The target is an SMI1/KNR4 family protein from Streptomyces.

Target sequence: MRRVISELMARRINEYLADPSGASAIPRIYPPASQQEISQLEATAGQLLDSYYREFLSVTDGMDGFYLSHCVLGCRNRSGGRGAGVLQFRDGTREDGTPADVGLPDDVMLFPVSVNRDVSQAIFMIDCPDVLPERIW

Starting binder sequence: DEDEDRFFRLRFVFIFRFPDGDGDRYLIIMFIGLFSDEDDLEDFLDELESAMDSFEDLYRLLFGDPDPDSLPRLRKFAKKILRELREEYRDVLR

Computed backbone of the complex, before any changes:
Amino acid sequence: MRRVISELMARRINEYLADPSGASAIPRIYPPASQQEISQLEATAGQLLDSYYREFLSVTDGMDGFYLSHCVLGCRNRSGGRGAGVLQFRDGTREDGTPADVGLPDDVMLFPVSVNRDVSQAIFMIDCPDVLPERIW
Amino acid sequence: DEDEDRFFRLRFVFIFRFPDGDGDRYLIIMFIGLFSDEDDLEDFLDELESAMDSFEDLYRLLFGDPDPDSLPRLRKFAKKILRELREEYRDVLR
């Protein structure tokens, strides 16, 4: 895991320094999440995190500048700013009926793992075996 | 579904199923944007097309190395969808 993070950070730093447009966020890592913080995140998510994601969080609690203005969410960066905003984005998506529109149960857990600066893009993880075709809606 | 709106809110939901030995993992990528003209949407589609390596990187962070066959299938599927969206976009804005 540390090698994967280091290689990614090196690539994003080079891309940030080469990009004068300001679209990219500064790549950044954070102090590791504790096992207590990870367990609390799992309780909030209503699902266990993958062993790779847990290992990632034990090395760095999230990552800024993952891709342009996107960050990878950790444990501590969900309580304010865009980390809190992504929950409103998720709730709006649920109220709009998006899970049903794409063939998911209405009560599917949408667990945010990435969000951009403007909270106009988000990436969610779910645990929903054998229900989904690969589709765009 | 919004085929008459000159300002429109697009929902892009990519559902990627990755078979593994214990069960399926899904990465759902959702984008919501308000687009007022052709240039805004085209810029977004170009950005999304260029993002495929980053989605692979996110997968590696969350789930480990993907099945070698999954990445080419993902890229091919995304290119097909982006092409279809550009065609639909032209029809809506004409």

All structures and binding outcomes here are computer predictions, not measurements.

The first candidate puts proline in place of the binder's Arg17, which seems to leave predicted affinity intact. Neither residue makes lasting contact with the target from this loop. The starting design remains the parent, the best design so far, on which each candidate is built.

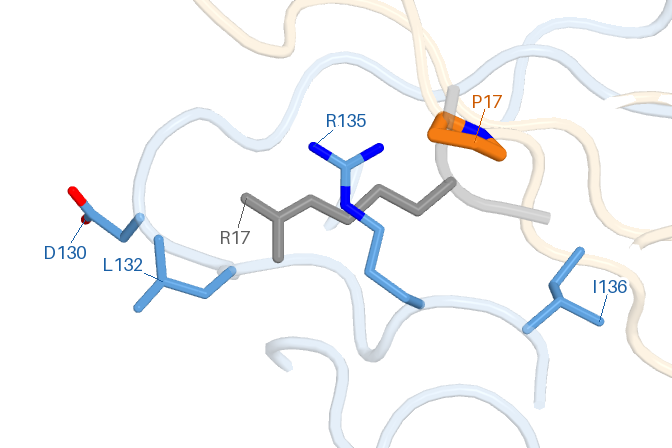
Proline (orange) in place of binder Arg17 (gray), with target Asp130, Leu132, Arg135 and Ile136 in blue. The close-ups each come from a single predicted structure, whose polar contacts are dashed; the text counts only contacts that most of the models share.

The binder bearing isoleucine in place of Leu58 is predicted to underperform the parent. Leucine, in the first helix, rests against target Phe66, Val72 and Ile123. Isoleucine branches closer to the backbone and may fit less well, but the modelled complex is too uncertain to show its contacts.

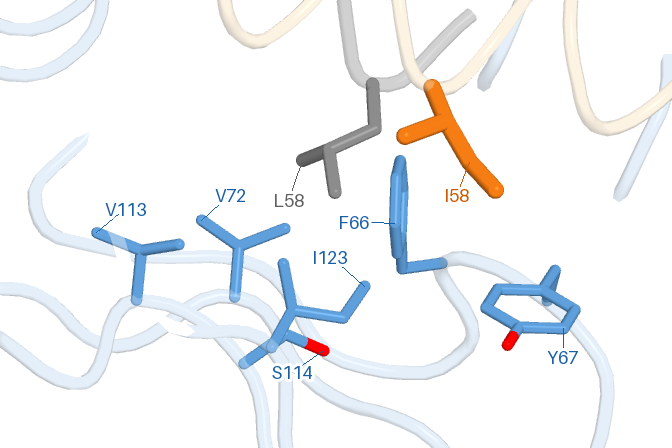
Isoleucine in place of Leu58, with target Phe66, Val72 and Ile123.

Should the binder carry threonine in place of Leu58, its affinity is expected to fall. Again no reliable arrangement emerges. A smaller, polar side chain is plausibly a poor partner for this hydrophobic patch.

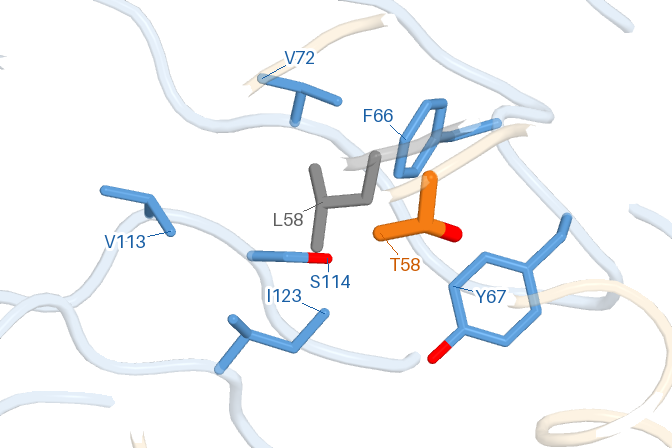
Threonine in place of Leu58, with target Phe66, Val72 and Ile123.

Against the target, the candidate with arginine in place of Ile81 is predicted to perform better than the parent. Both residues touch target Ile136 from the second helix, so the local contact does not explain the gain. Elsewhere, binder Met30, Ser54 and Leu61 pick up contacts with target Thr98, Phe66 and Leu8, respectively. This candidate becomes the parent.

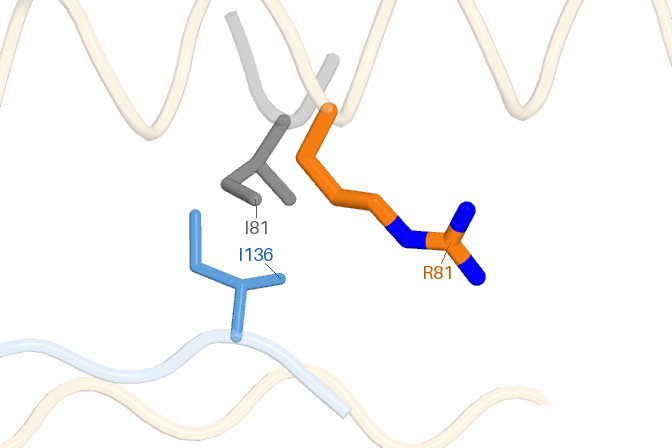
Arginine in place of Ile81, with target Ile136.

Proline in place of Ile15 seems to preserve computed affinity. This first-strand position exchanges target Val131 for Ile136, while backbone hydrogen bonds between the binder's second strand and the target rearrange. Gains and losses may cancel, and the parent stays.

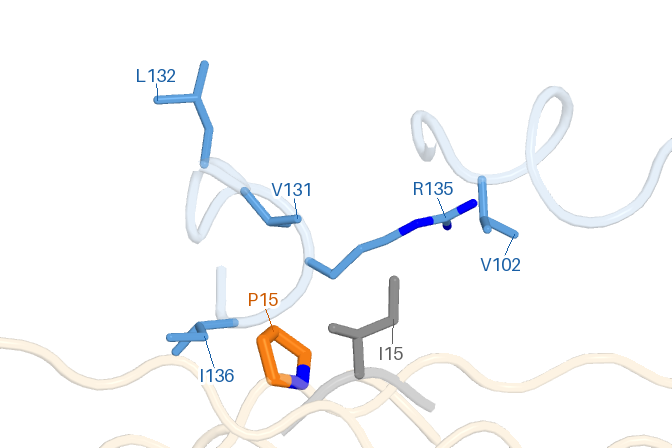
Proline in place of Ile15, with target Val102, Val131 and Ile136.

The binder bearing both proline in place of Ile15 and valine in place of Met30 outperforms the parent in the prediction. Pro15 meets target Val102 and Ile136. In the second strand, Val30 keeps methionine's contacts with target Thr93 and Phe124 and its backbone hydrogen bond to Ala122, but trades Thr98 for Phe89. Since proline alone makes little difference, valine, a good strand former, probably supplies the benefit, though it may need the proline. Both mutations are carried forward.

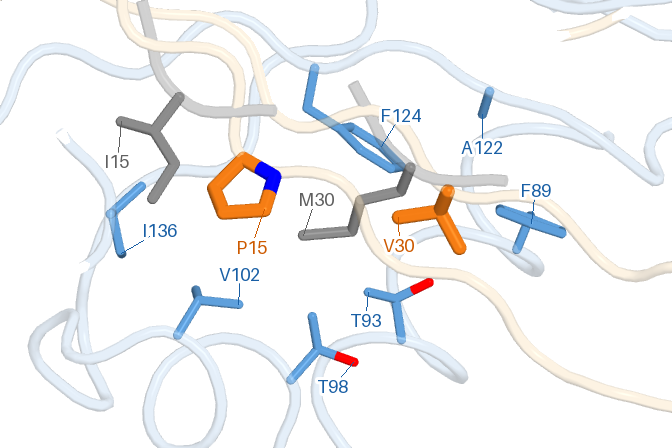
Valine in place of Met30 and proline in place of Ile15, with target Phe89, Thr93, Val102, Phe124 and Ile136.

Should the binder carry arginine in place of Gly64, its predicted affinity will drop. The loop glycine only grazes target Tyr52, whereas arginine lies against it and hydrogen bonds to target Ser51. However, binder Leu62 loses its backbone hydrogen bond to target Tyr53, and binder Leu58 parts from target Val72. The new contacts may come at the expense of better ones.

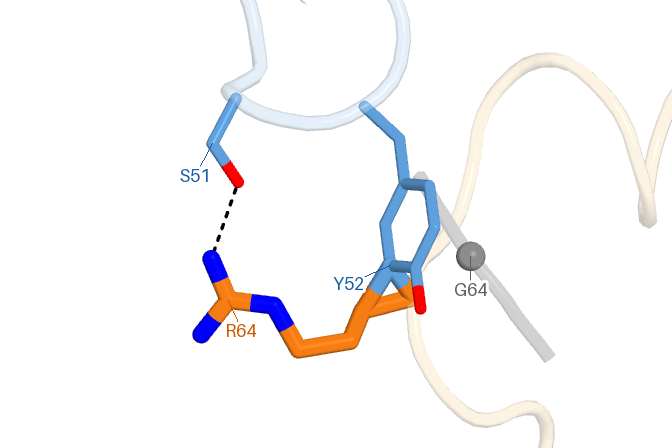
Arginine in place of Gly64, with target Ser51 and Tyr52.

The candidate with glutamate in place of Phe31 is modelled as performing on par with the parent. This second-strand position still lies against target Gln121 and adds a hydrogen bond to it, perhaps worth little more than the bonds to water it replaces. The mutation is not kept.

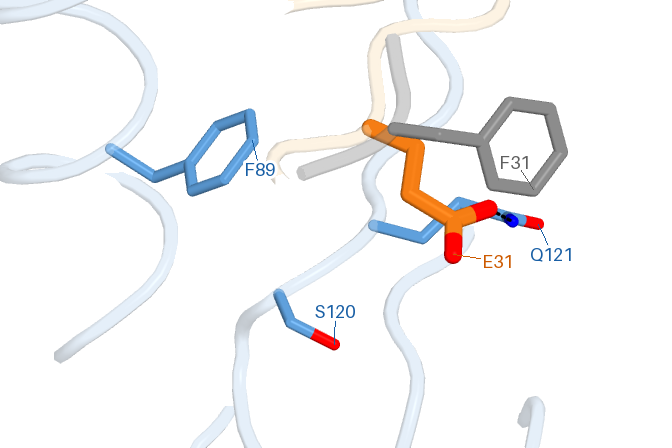
Glutamate in place of Phe31, with target Phe89, Ser120 and Gln121.

Serine in place of Pro15, together with alanine in place of Arg25, seems to diminish predicted affinity. Ser15 leaves target Val102 and Ile136 for Trp137 and a backbone hydrogen bond with Arg135. In the second strand, Ala25 touches only target Met125, giving up arginine's salt bridge to Asp50 and contact with Asp127. The lost charge pair is a plausible cause, but the two mutations cannot be separated here.

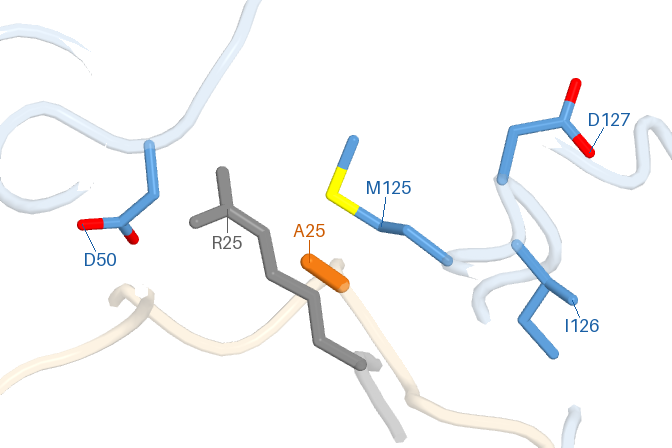
Alanine in place of Arg25, with target Asp50, Met125 and Asp127.

The binder bearing leucine in place of Ile28 is predicted to outperform the parent by a wide margin. This second-strand residue retains its backbone hydrogen bond to target Phe124 and its packing against Ile126, while its side chain moves from target Leu104 to Val102. Binder Phe31 also reaches target Ile123, and binder Ser50 hydrogen bonds to target Tyr67. Leucine's more distant branch may seat the strand better, although these modest shifts hardly explain so large a gain. This is the new parent.

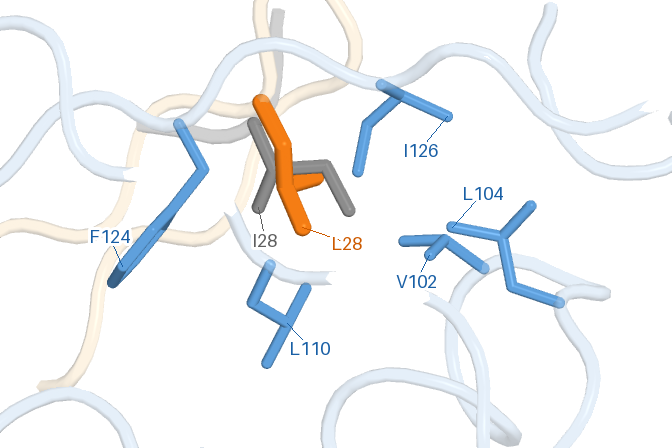
Leucine in place of Ile28, with target Val102, Leu104, Phe124 and Ile126.

Should the binder carry lysine in place of Arg17 and phenylalanine in place of Leu58, its affinity is expected to fall sharply. The loop residue shifts from target Ile136 to Pro133. Phe58 keeps leucine's partners and extends to target Val113 and Ser114, which could reflect crowding. This candidate alone cannot show which mutation is responsible.

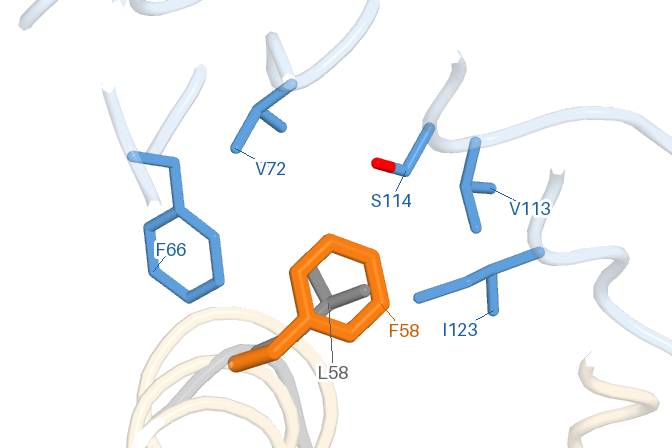
Phenylalanine in place of Leu58, with target Phe66, Val113 and Ser114.

Against the target, the candidate with threonine in place of Ile32 and phenylalanine in place of Leu58 is predicted to perform far worse than the parent. Thr32, in the second strand, preserves the contact with target Phe89 and the backbone pairing with Ser120, and adds a side-chain hydrogen bond to that serine's backbone. Phe58 sits as before, and suspicion falls on it as the shared mutation.

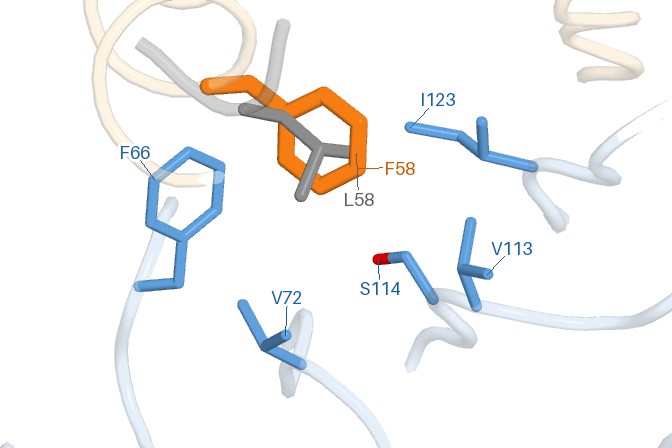
Phenylalanine in place of Leu58, with target Val72, Val113 and Ile123.

Phenylalanine in place of Leu58, on its own, seems to diminish computed affinity greatly, so it suffices to account for both preceding losses. The ring again reaches target Val113 and Ser114, while binder Val30 loses target Thr93 and binder Phe31 loses target Ile123. An oversized residue may be displacing the neighboring strand. Taken with isoleucine and threonine, this suggests a site selective for leucine's size and shape.

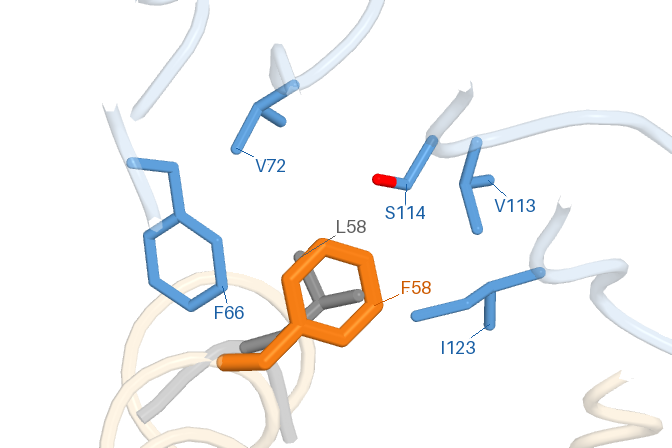
Phenylalanine in place of Leu58, with target Phe66, Val72, Val113, Ser114 and Ile123.

The binder bearing serine in place of Asp22 underperforms the parent in the prediction. Neither loop residue engages the target consistently, so no direct contact explains the loss. Farther away, binder Phe31 and Ser50 lose their contacts with target Ile123 and Tyr67, respectively, while the second helix gains others.

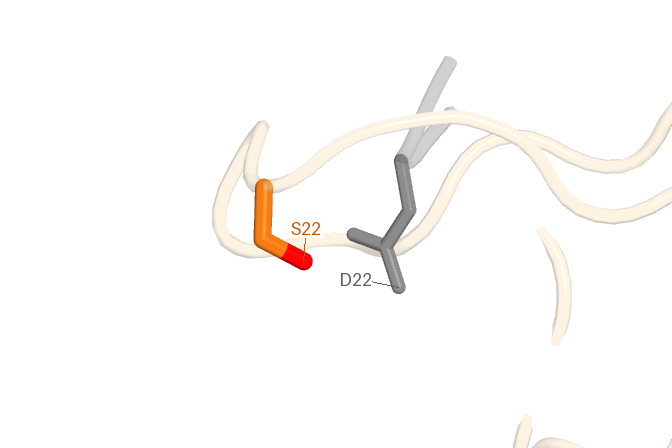
Serine in place of Asp22, with the old binder overlaid on the new pose and no target residue near enough to draw.

Should the binder carry phenylalanine in place of Ala51 and alanine in place of Leu62, its modelled affinity will fall steeply. Both lie in the first helix. Phe51 keeps target Tyr67 and adds His70 and Ile123. Ala62 merely brushes the surface, forfeiting leucine's packing against target Tyr53 and Val113 and its backbone hydrogen bond to Tyr53. A gap at position 62, crowding at 51, or both could be responsible.

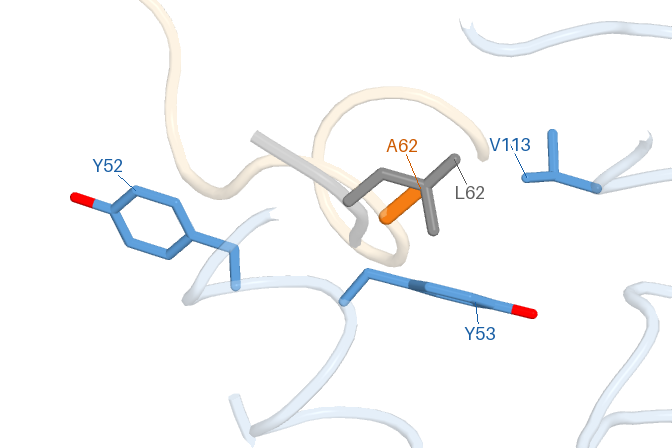
Alanine in place of Leu62, with target Tyr52, Tyr53 and Val113.

The candidate with valine in place of Arg25 is predicted to perform much worse than the parent. Arginine forms salt bridges with target Asp50 and Asp127, whereas valine makes no persistent contact. This acidic patch appears to need a long, positive side chain, consistent with the earlier candidate containing Ala25.

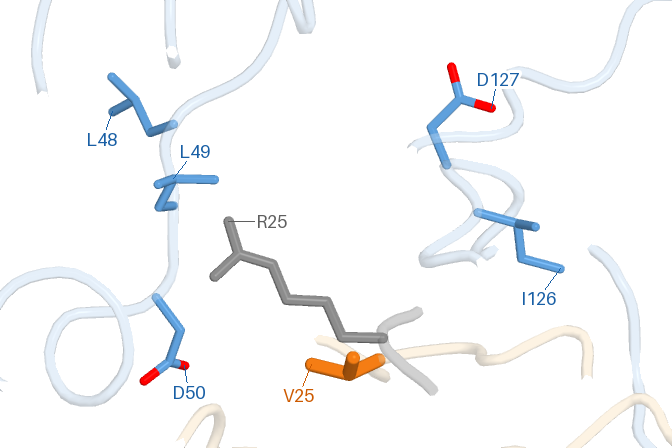
Valine in place of Arg25, with target Asp50, Ile126 and Asp127.

Alanine in place of Val30 seems to weaken predicted affinity severely. Packing against target Phe89, Thr93 and Phe124 disappears, and the backbone hydrogen bond moves from target Ala122 to Phe124. Binder Arg25 also loses its salt bridge to target Asp50. A methyl group is probably too small to hold the strand in position.

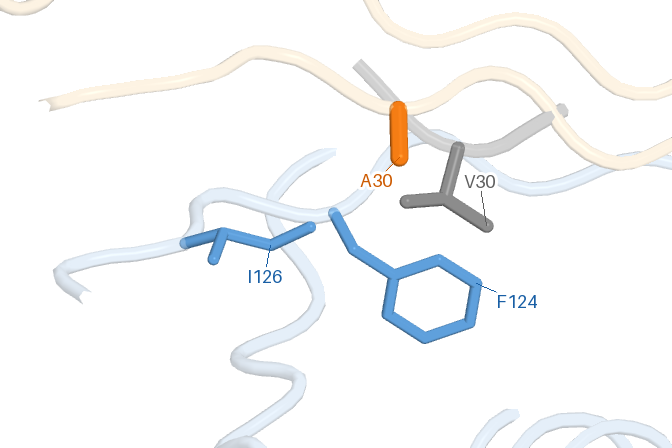
Alanine in place of Val30, with the old binder overlaid on the new pose beside target Phe124 and Ile126.

The best design carries proline in place of Ile15, leucine in place of Ile28, valine in place of Met30 and arginine in place of Ile81. It is predicted to bind far better than the starting design, with a confidently modelled interface.

Final binder sequence: DEDEDRFFRLRFVFPFRFPDGDGDRYLLIVFIGLFSDEDDLEDFLDELESAMDSFEDLYRLLFGDPDPDSLPRLRKFAKKRLRELREEYRDVLR

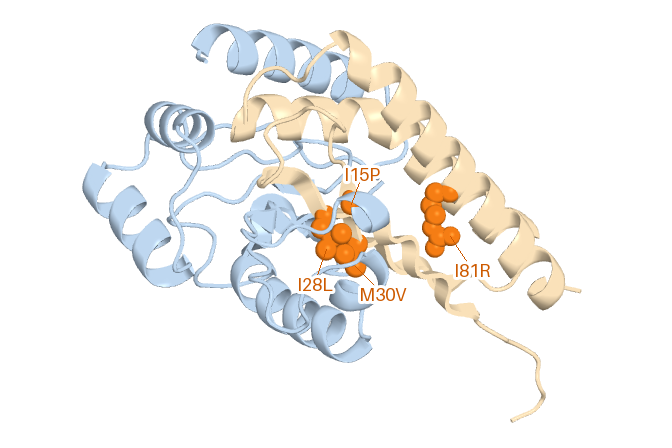
The final complex, with the target pale blue, the binder pale orange and the mutated side chains as orange spheres.

The predictions favor a binder whose second strand pairs with the target's backbone from Ser120 to Ile126 and presents well-fitted side chains. These are leucine at 28 against target Val102 and Ile126, valine at 30 against target Phe89, Thr93 and Phe124, and arginine at 25 beside target Asp50 and Asp127. Binder position 31 accepts either phenylalanine or glutamate.

In the first helix, the predictions favor leucine at 58 against target Phe66, Val72 and Ile123. Binder Leu62 against target Tyr53, and the salt bridges from binder Asp57 to target Arg11 and Arg12, also look worth preserving, though neither position is tested alone. Arg81 and Asp22 are preferred in the binder for less clear reasons.

The changes to avoid in the binder are an aromatic or beta-branched residue at 58, a short uncharged one at 25, alanine at 30 and arginine at 64. On this target, additional contacts do not by themselves improve predicted binding, and fit appears to matter more.